Tuning a nanobody against a helix-turn-helix protein

An asparagine sits at the end of a helix, with an aspartate on either side and a patch of leucine and aromatic side chains nearby. This is the site on our target, a DNA-binding helix-turn-helix protein from Bacillota, and the binder is a 118-residue nanobody. Every structure and every effect on binding here is computed, not measured.

Target sequence: MYFYQRIRDLREDNDLSQQKVADYPEVTRQQYQLYECGKREMPMHLFIKLADFYKVSLDYLAGRRLHRKDSHS

Starting nanobody: QVQLVESGGGLVRPGGSLRLSCAASGSISHIGPMGWYRQAPGKQRELVARIFRGGRIEYADSVKGRFTISRDNAKNAVYLQMNSLKPEDTAVYYCNAQVFSGGAQDYWGQGTQVTVSS

Co-folded model of the target and the binder:
Amino acid sequence: MYFYQRIRDLREDNDLSQQKVADYPEVTRQQYQLYECGKREMPMHLFIKLADFYKVSLDYLAGRRLHRKDSHS
Amino acid sequence: QVQLVESGGGLVRPGGSLRLSCAASGSISHIGPMGWYRQAPGKQRELVARIFRGGRIEYADSVKGRFTISRDNAKNAVYLQMNSLKPEDTAVYYCNAQVFSGGAQDYWGQGTQVTVSS
Repeated sequence: MYFYQRIRDLREDNDLSQQKVADYPEVTRQQYQLYECGKREMPMHLFIKLADFYKVSLDYLAGRRLHRKDSHS
Repeated sequence: QVQLVESGGGLVRPGGSLRLSCAASGSISHIGPMGWYRQAPGKQRELVARIFRGGRIEYADSVKGRFTISRDNAKNAVYLQMNSLKPEDTAVYYCNAQVFSGGAQDYWGQGTQVTVSS
């Protein structure tokens, strides 16, 4: 699965620290690092919160879509 | 909190050029992607170009090679140089920015009209 790479790419595209991203789902930076690098499997509720944080579809975040879906809100 | 102000639209002949500008102001913490969308009458709003804070760029296929997006992070501004304009490019162009104060929040400008006609 390529989803951990896409999660890292999204953070780096936005020039965000791991701490800044970790604050949103309220996990520690250390826990976030383990999820992002793939050493710990990300629970579904965290995956959903990251999709909300970046305003991307779950399909895009999971690597099932090649292009970001544009937000309309 | 965040306001986007666009400028640079207008009427040009086919083959002409325009440069759109957009600056963000207000209470700004961290701007992620900035970009341009367009909407022609009776059509859905579509992405034209997006530039991420890290410098990665995305273009719609219909504008590749003709339009160039750039940004100035110090000024919180984004620019769209539009060359070789076609009648099909006629639309209202909207500036967009996603700001991360918590999760991403979208902000939109009021839009600027671009008309390409002979």

Numbering runs sequentially along each chain and follows no antibody scheme. In the starting model, the nanobody's three binding loops divide the site: CDR1 meets target N14 and L16, CDR2 gathers around target D13 and R68, and CDR3 reaches from target N14 and L16 to F53, Y54 and K55. Each mutant is compared with its parent, the best design so far.

Q: What happens to affinity when R50Q and G103P are introduced?

A: Predicted affinity rises, and this mutant becomes the parent. In CDR2, Q50 gives up a salt bridge to target D70 but removes a positive charge beside target R68. In CDR3, P103 rests against target Y24 and F53, which glycine only grazes, and the binder's S101 backbone gains a hydrogen bond to target K20. Less repulsion, better packing or a stiffer loop could each contribute.

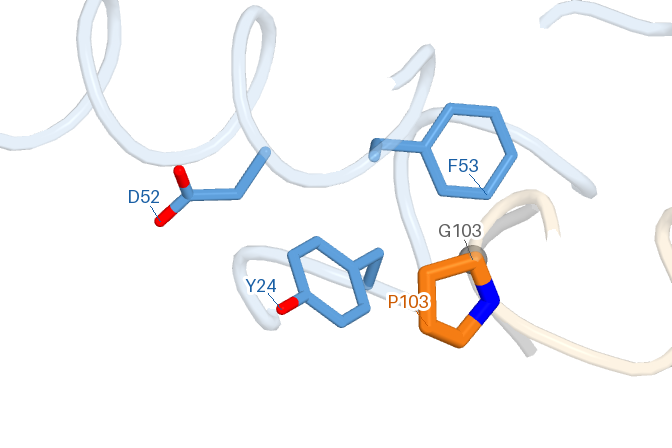
G103P with target Y24, D52 and F53, showing the old side chain in gray, the new one in orange and target residues in blue. In every panel, a dashed line is a polar contact in that particular model; a bond that most other predictions lack is treated as absent in the text.

Q: Could F52D strengthen binding?

A: No, it is predicted to reduce binding. The CDR2 phenylalanine lies against target D13 and R68. Aspartate forms a salt bridge with R68 but puts negative charge beside D13, and the backbone hydrogen bond between binder R53 and target D13 disappears, along with contacts from binder H30. The new bridge apparently cannot cover those costs.

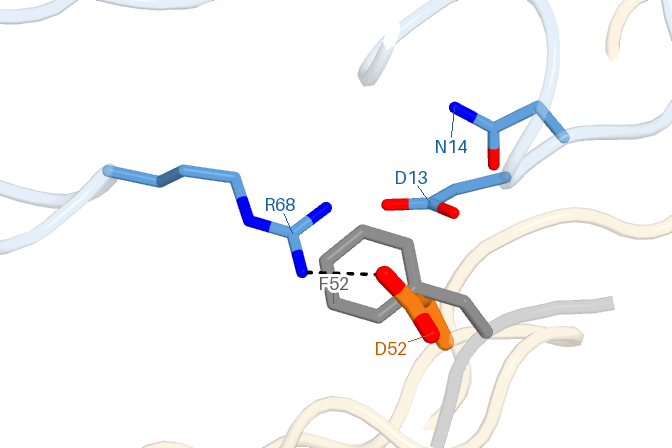
F52D with target D13, N14 and R68.

Q: Do F52H and A104W give the target a stronger partner?

A: No, a far weaker one is predicted. In the parent, F52 contacts target D13 and R68, while A104 in CDR3 bonds backbone to backbone with target F53 and touches Y54 and K55. Tryptophan may be too bulky there, but the mutant cannot be placed reliably, and neither mutation is isolated.

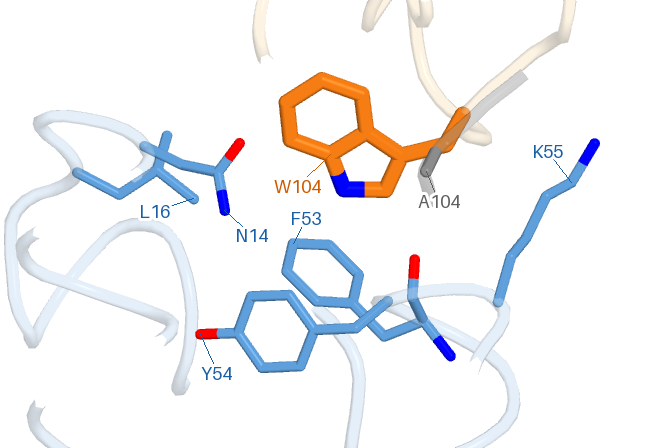
A104W with target N14, L16, F53, Y54 and K55.

Q: Does G32L leave the nanobody binding better or worse?

A: Far worse, by prediction. Glycine and leucine at this CDR1 position both just brush target N14. The losses come elsewhere: binder H30 lets go of target N14 and L16, and binder R53 loses its backbone bond to target D13. The loop may need glycine's small size or backbone freedom to seat its neighbors.

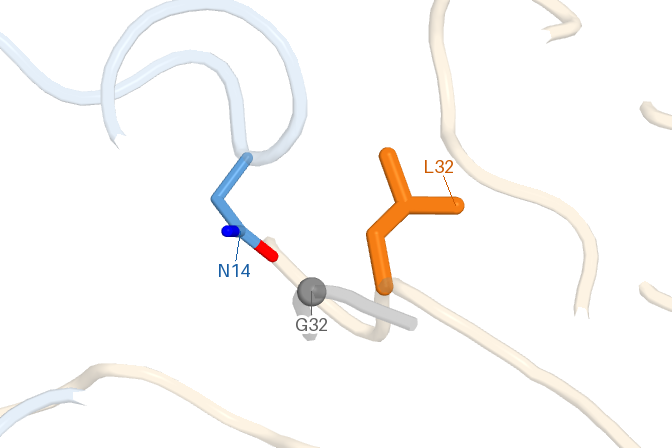
G32L with target N14.

Q: Where does the mutant with F52T and F100G stand relative to the parent?

A: Far behind in predicted binding, with no dependable pose. Both mutations remove aromatic rings: F52 from target D13 and R68, and F100, in CDR3, from target N14, L16, F53 and Y54. Losing so much packing is a plausible cause.

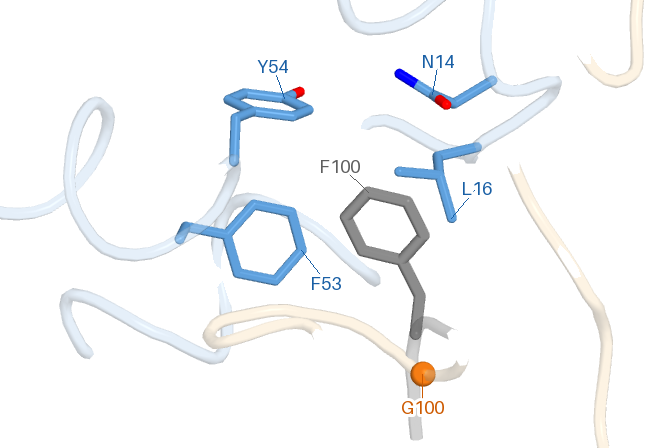
F100G, laid onto the parent's pose, with target N14, L16, F53 and Y54.

Q: What does H30Y do to affinity?

A: Computed affinity falls. Tyrosine keeps this CDR1 histidine's contact with target L16 and its hydrogen bond to the N14 backbone, and adds another to the D15 backbone. Binder S101 loses its bond to target K20, but the contacts do not clearly explain the decline.

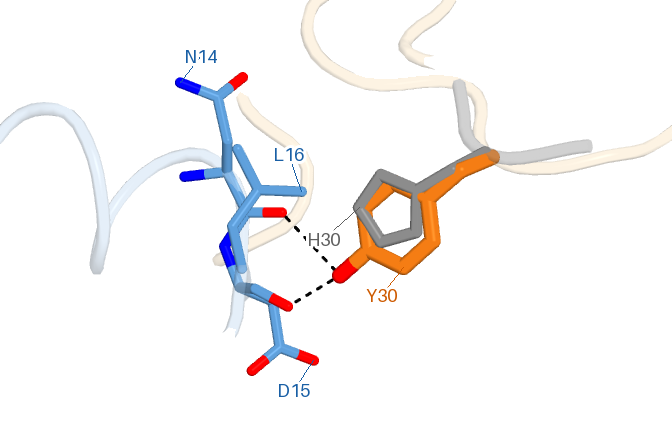
H30Y with target N14, D15 and L16.

Q: Could P103F boost binding?

A: No, modelled binding weakens. Phenylalanine meets target Y24 and F53 just as proline does, but the backbones of binder F100 and S101 lose their hydrogen bonds to target K20. Proline's constrained ring may hold CDR3 in a shape that neither glycine nor phenylalanine encourages.

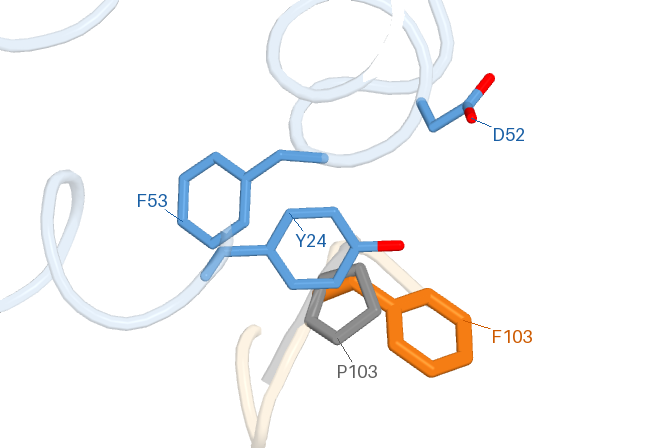
P103F with target Y24, D52 and F53.

Q: Do F52Y and G54A make a stronger partner than the parent?

A: Yes, a stronger one is predicted, and both mutations carry forward. Y52 preserves the aromatic packing against target D13 and R68. A54, also in CDR2, keeps glycine's backbone bond to target D13 and now packs against that residue too. The added methyl group may tighten the fit, and tyrosine's hydroxyl may suit these charged surroundings, but their effects cannot be separated.

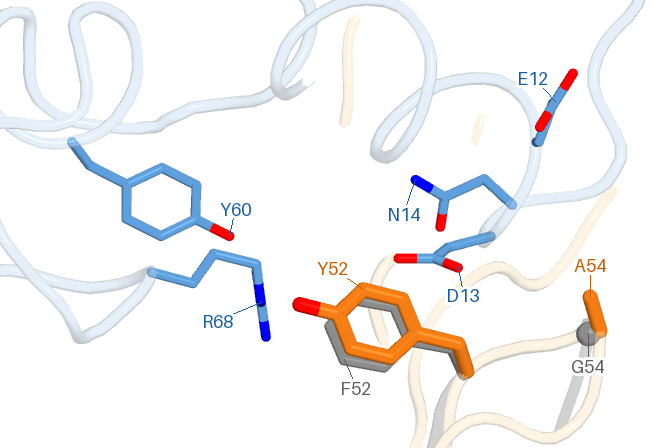
F52Y and G54A with target E12, D13, N14, Y60 and R68.

Q: Is binding better or worse with G32L and S101Y?

A: Much worse in the model. Y101 retains serine's backbone bond to target K20. L32 now presses on target N14, while binder H30 loses contacts with target D15 and L16, and binder R53 comes away from target N14. Leucine is the likelier cause, given its earlier result alone.

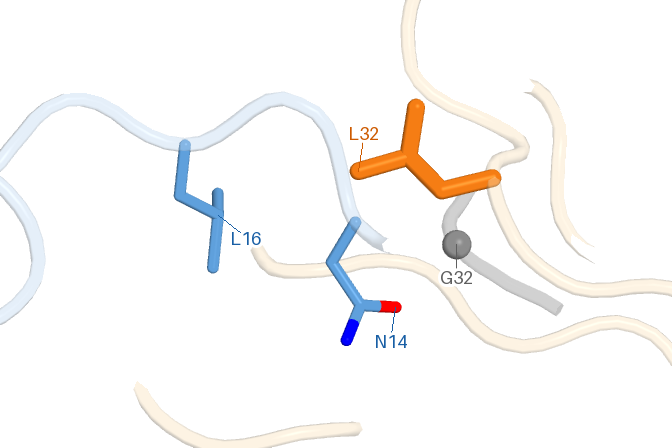
G32L with target N14 and L16.

Q: Where does H30Y stand when made in the current parent?

A: About level in predicted binding, so the parent stays. Here histidine already bonds to the backbones of target N14 and D15 and touches L16, and tyrosine does the same. The bond from binder S101 to target K20 is lost again, so that loss alone cannot explain the earlier decline.

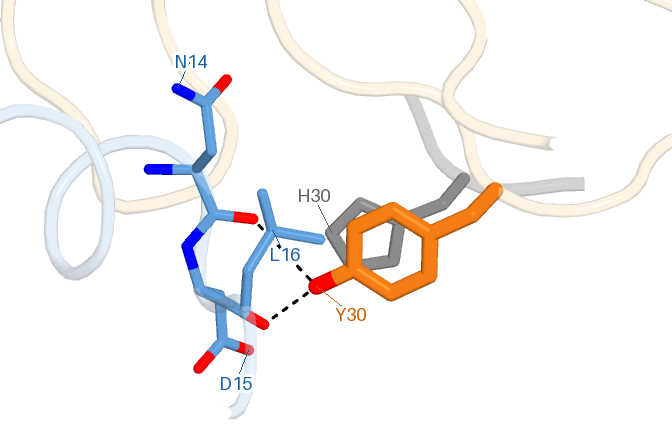
H30Y with target N14, D15 and L16.

Q: What happens to affinity with G32L and F100Y?

A: Predicted affinity falls sharply. L32 settles against target N14 and L16, while Y100 loses phenylalanine's contacts with target N14, L16 and Y54, touching only K20 and F53. Binder S101 and A104 also lose contacts. Leucine may compete with the ring for space, or the added hydroxyl may fit poorly in this largely nonpolar patch.

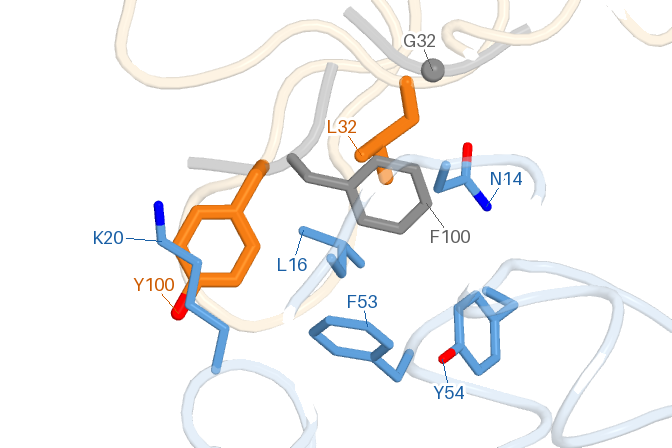
F100Y and G32L with target N14, L16, K20, F53 and Y54.

Q: Could G32R and F100G improve binding?

A: No, computed binding is far weaker, and no trustworthy pose emerges. The pair puts a long, charged side chain where glycine skims target N14 and removes the ring covering target N14, L16, F53 and Y54. Either could be damaging.

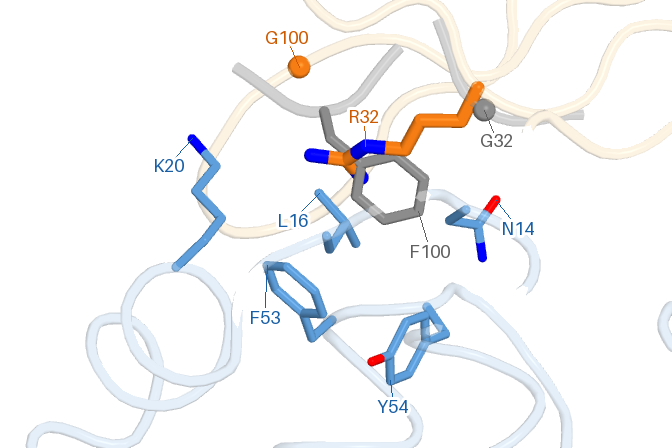
F100G and G32R, laid onto the parent's pose, with target N14, L16, K20, F53 and Y54.

Q: Does the target gain a stronger partner from G32N and A104Y?

A: No, a much weaker one is expected. Both enlarge small residues, one near target N14 and the other against target F53, Y54 and K55. Crowding is a reasonable guess, though the mutant's placement is too uncertain to show it.

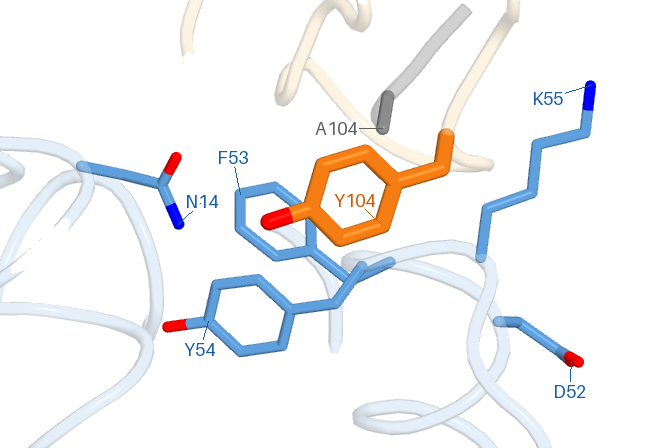
A104Y with target N14, D52, F53, Y54 and K55.

Q: Does F100L leave the nanobody with a better or worse grip on the target?

A: Far worse, according to the prediction. Leucine keeps contact with target N14 but loses L16, F53 and Y54, and binder H30, S101 and P103 shed contacts as well. Being hydrophobic is apparently not enough: this patch seems to need the reach and flat face of phenylalanine.

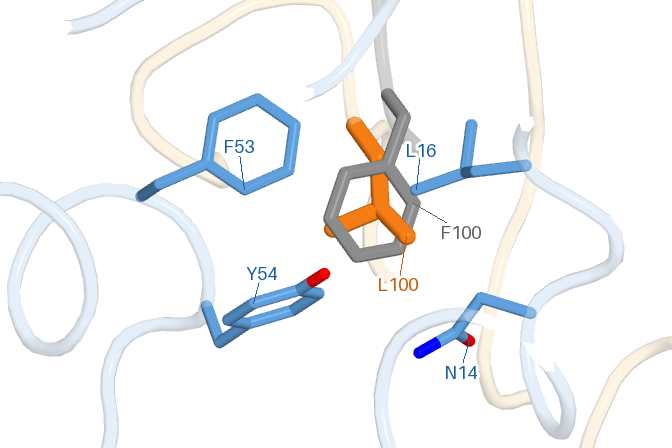
F100L with target N14, L16, F53 and Y54.

Q: Where does P33A stand against the parent?

A: Ahead in predicted binding, making it the new parent. This CDR1 proline lightly touches target N14 and R68, and alanine only grazes N14, so the contacts do not explain the gain. Freeing the backbone beside binder G32 may let the loop settle better.

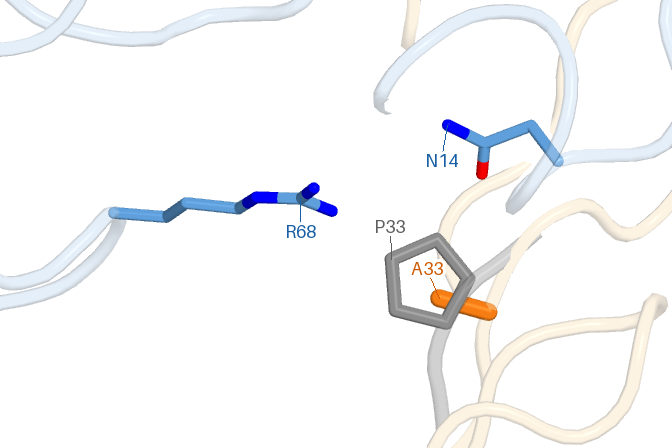
P33A with target N14 and R68.

Q: How does affinity respond to R56L and G102K?

A: Modelled affinity drops steeply, leaving no reliable pose. R56L removes the CDR2 arginine that forms a salt bridge with target D13. G102K puts a positive side chain in CDR3 near target K20 and F53. Lost attraction, new repulsion or an altered loop could be responsible.

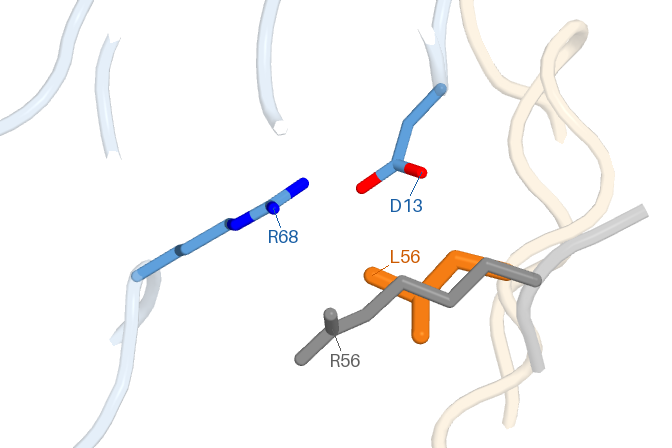
R56L, laid onto the parent's pose, with target D13 and R68.

Q: Could H30N and G32Y tighten binding?

A: No, they are predicted to weaken it greatly. Y32 lies against target N14 and L16, but N30 holds none of histidine's contacts with N14, D15 and L16. Binder R53 loses its backbone bond to target D13 and its salt bridge to D15, and binder S101 releases target K20. Again, a larger residue at binder position 32 seems to unseat its neighbors.

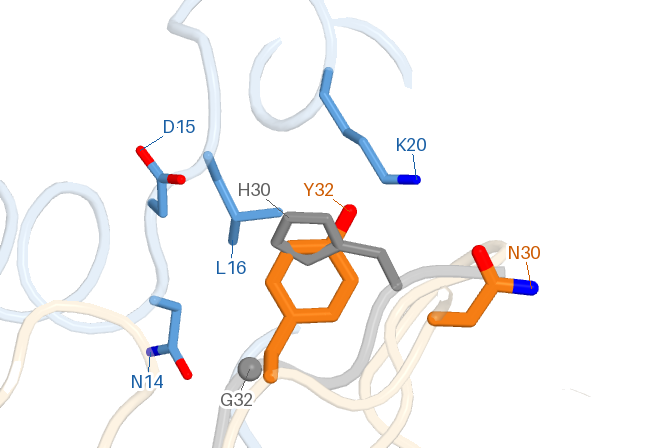
G32Y and H30N with target N14, D15, L16 and K20.

The best design overall is the P33A mutant, which also carries R50Q, F52Y, G54A and G103P. It is predicted to bind far better than the starting nanobody, and its interface is modelled with confidence.

Final sequence: QVQLVESGGGLVRPGGSLRLSCAASGSISHIGAMGWYRQAPGKQRELVAQIYRAGRIEYADSVKGRFTISRDNAKNAVYLQMNSLKPEDTAVYYCNAQVFSGPAQDYWGQGTQVTVSS

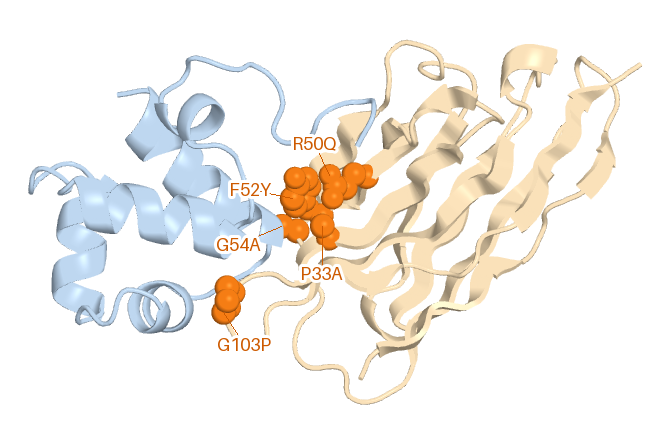
The final complex, with the target in pale blue, the binder in pale orange and side chains that differ from the start as orange spheres.

So what does this target want? In CDR3, the predictions favor phenylalanine at binder position 100, spanning target N14, L16, F53 and Y54, and proline at 103, against target Y24 and F53. Beside them, the binder's small A104 pairs with the target backbone, and its D106 forms a salt bridge with target K55.

Around the target's acidic D13 and D15, they favor a CDR2 with a six-membered aromatic ring at 52, backbone hydrogen bonds from R53 and a small residue at 54, and salt bridges from R53 and R56. The best design also has neutral glutamine at binder position 50, near target R68. In CDR1, they favor histidine at 30 to bond with the target backbone (tyrosine at best matches it), glycine at 32 and alanine over proline at 33.

The clearest things to avoid in the binder are a side chain at 32, loss of the ring at 100 and negative charge at 52. Bulk at 104, lysine at 102 and loss of R56 also look unfavorable in the predictions, though each appears only alongside another mutation.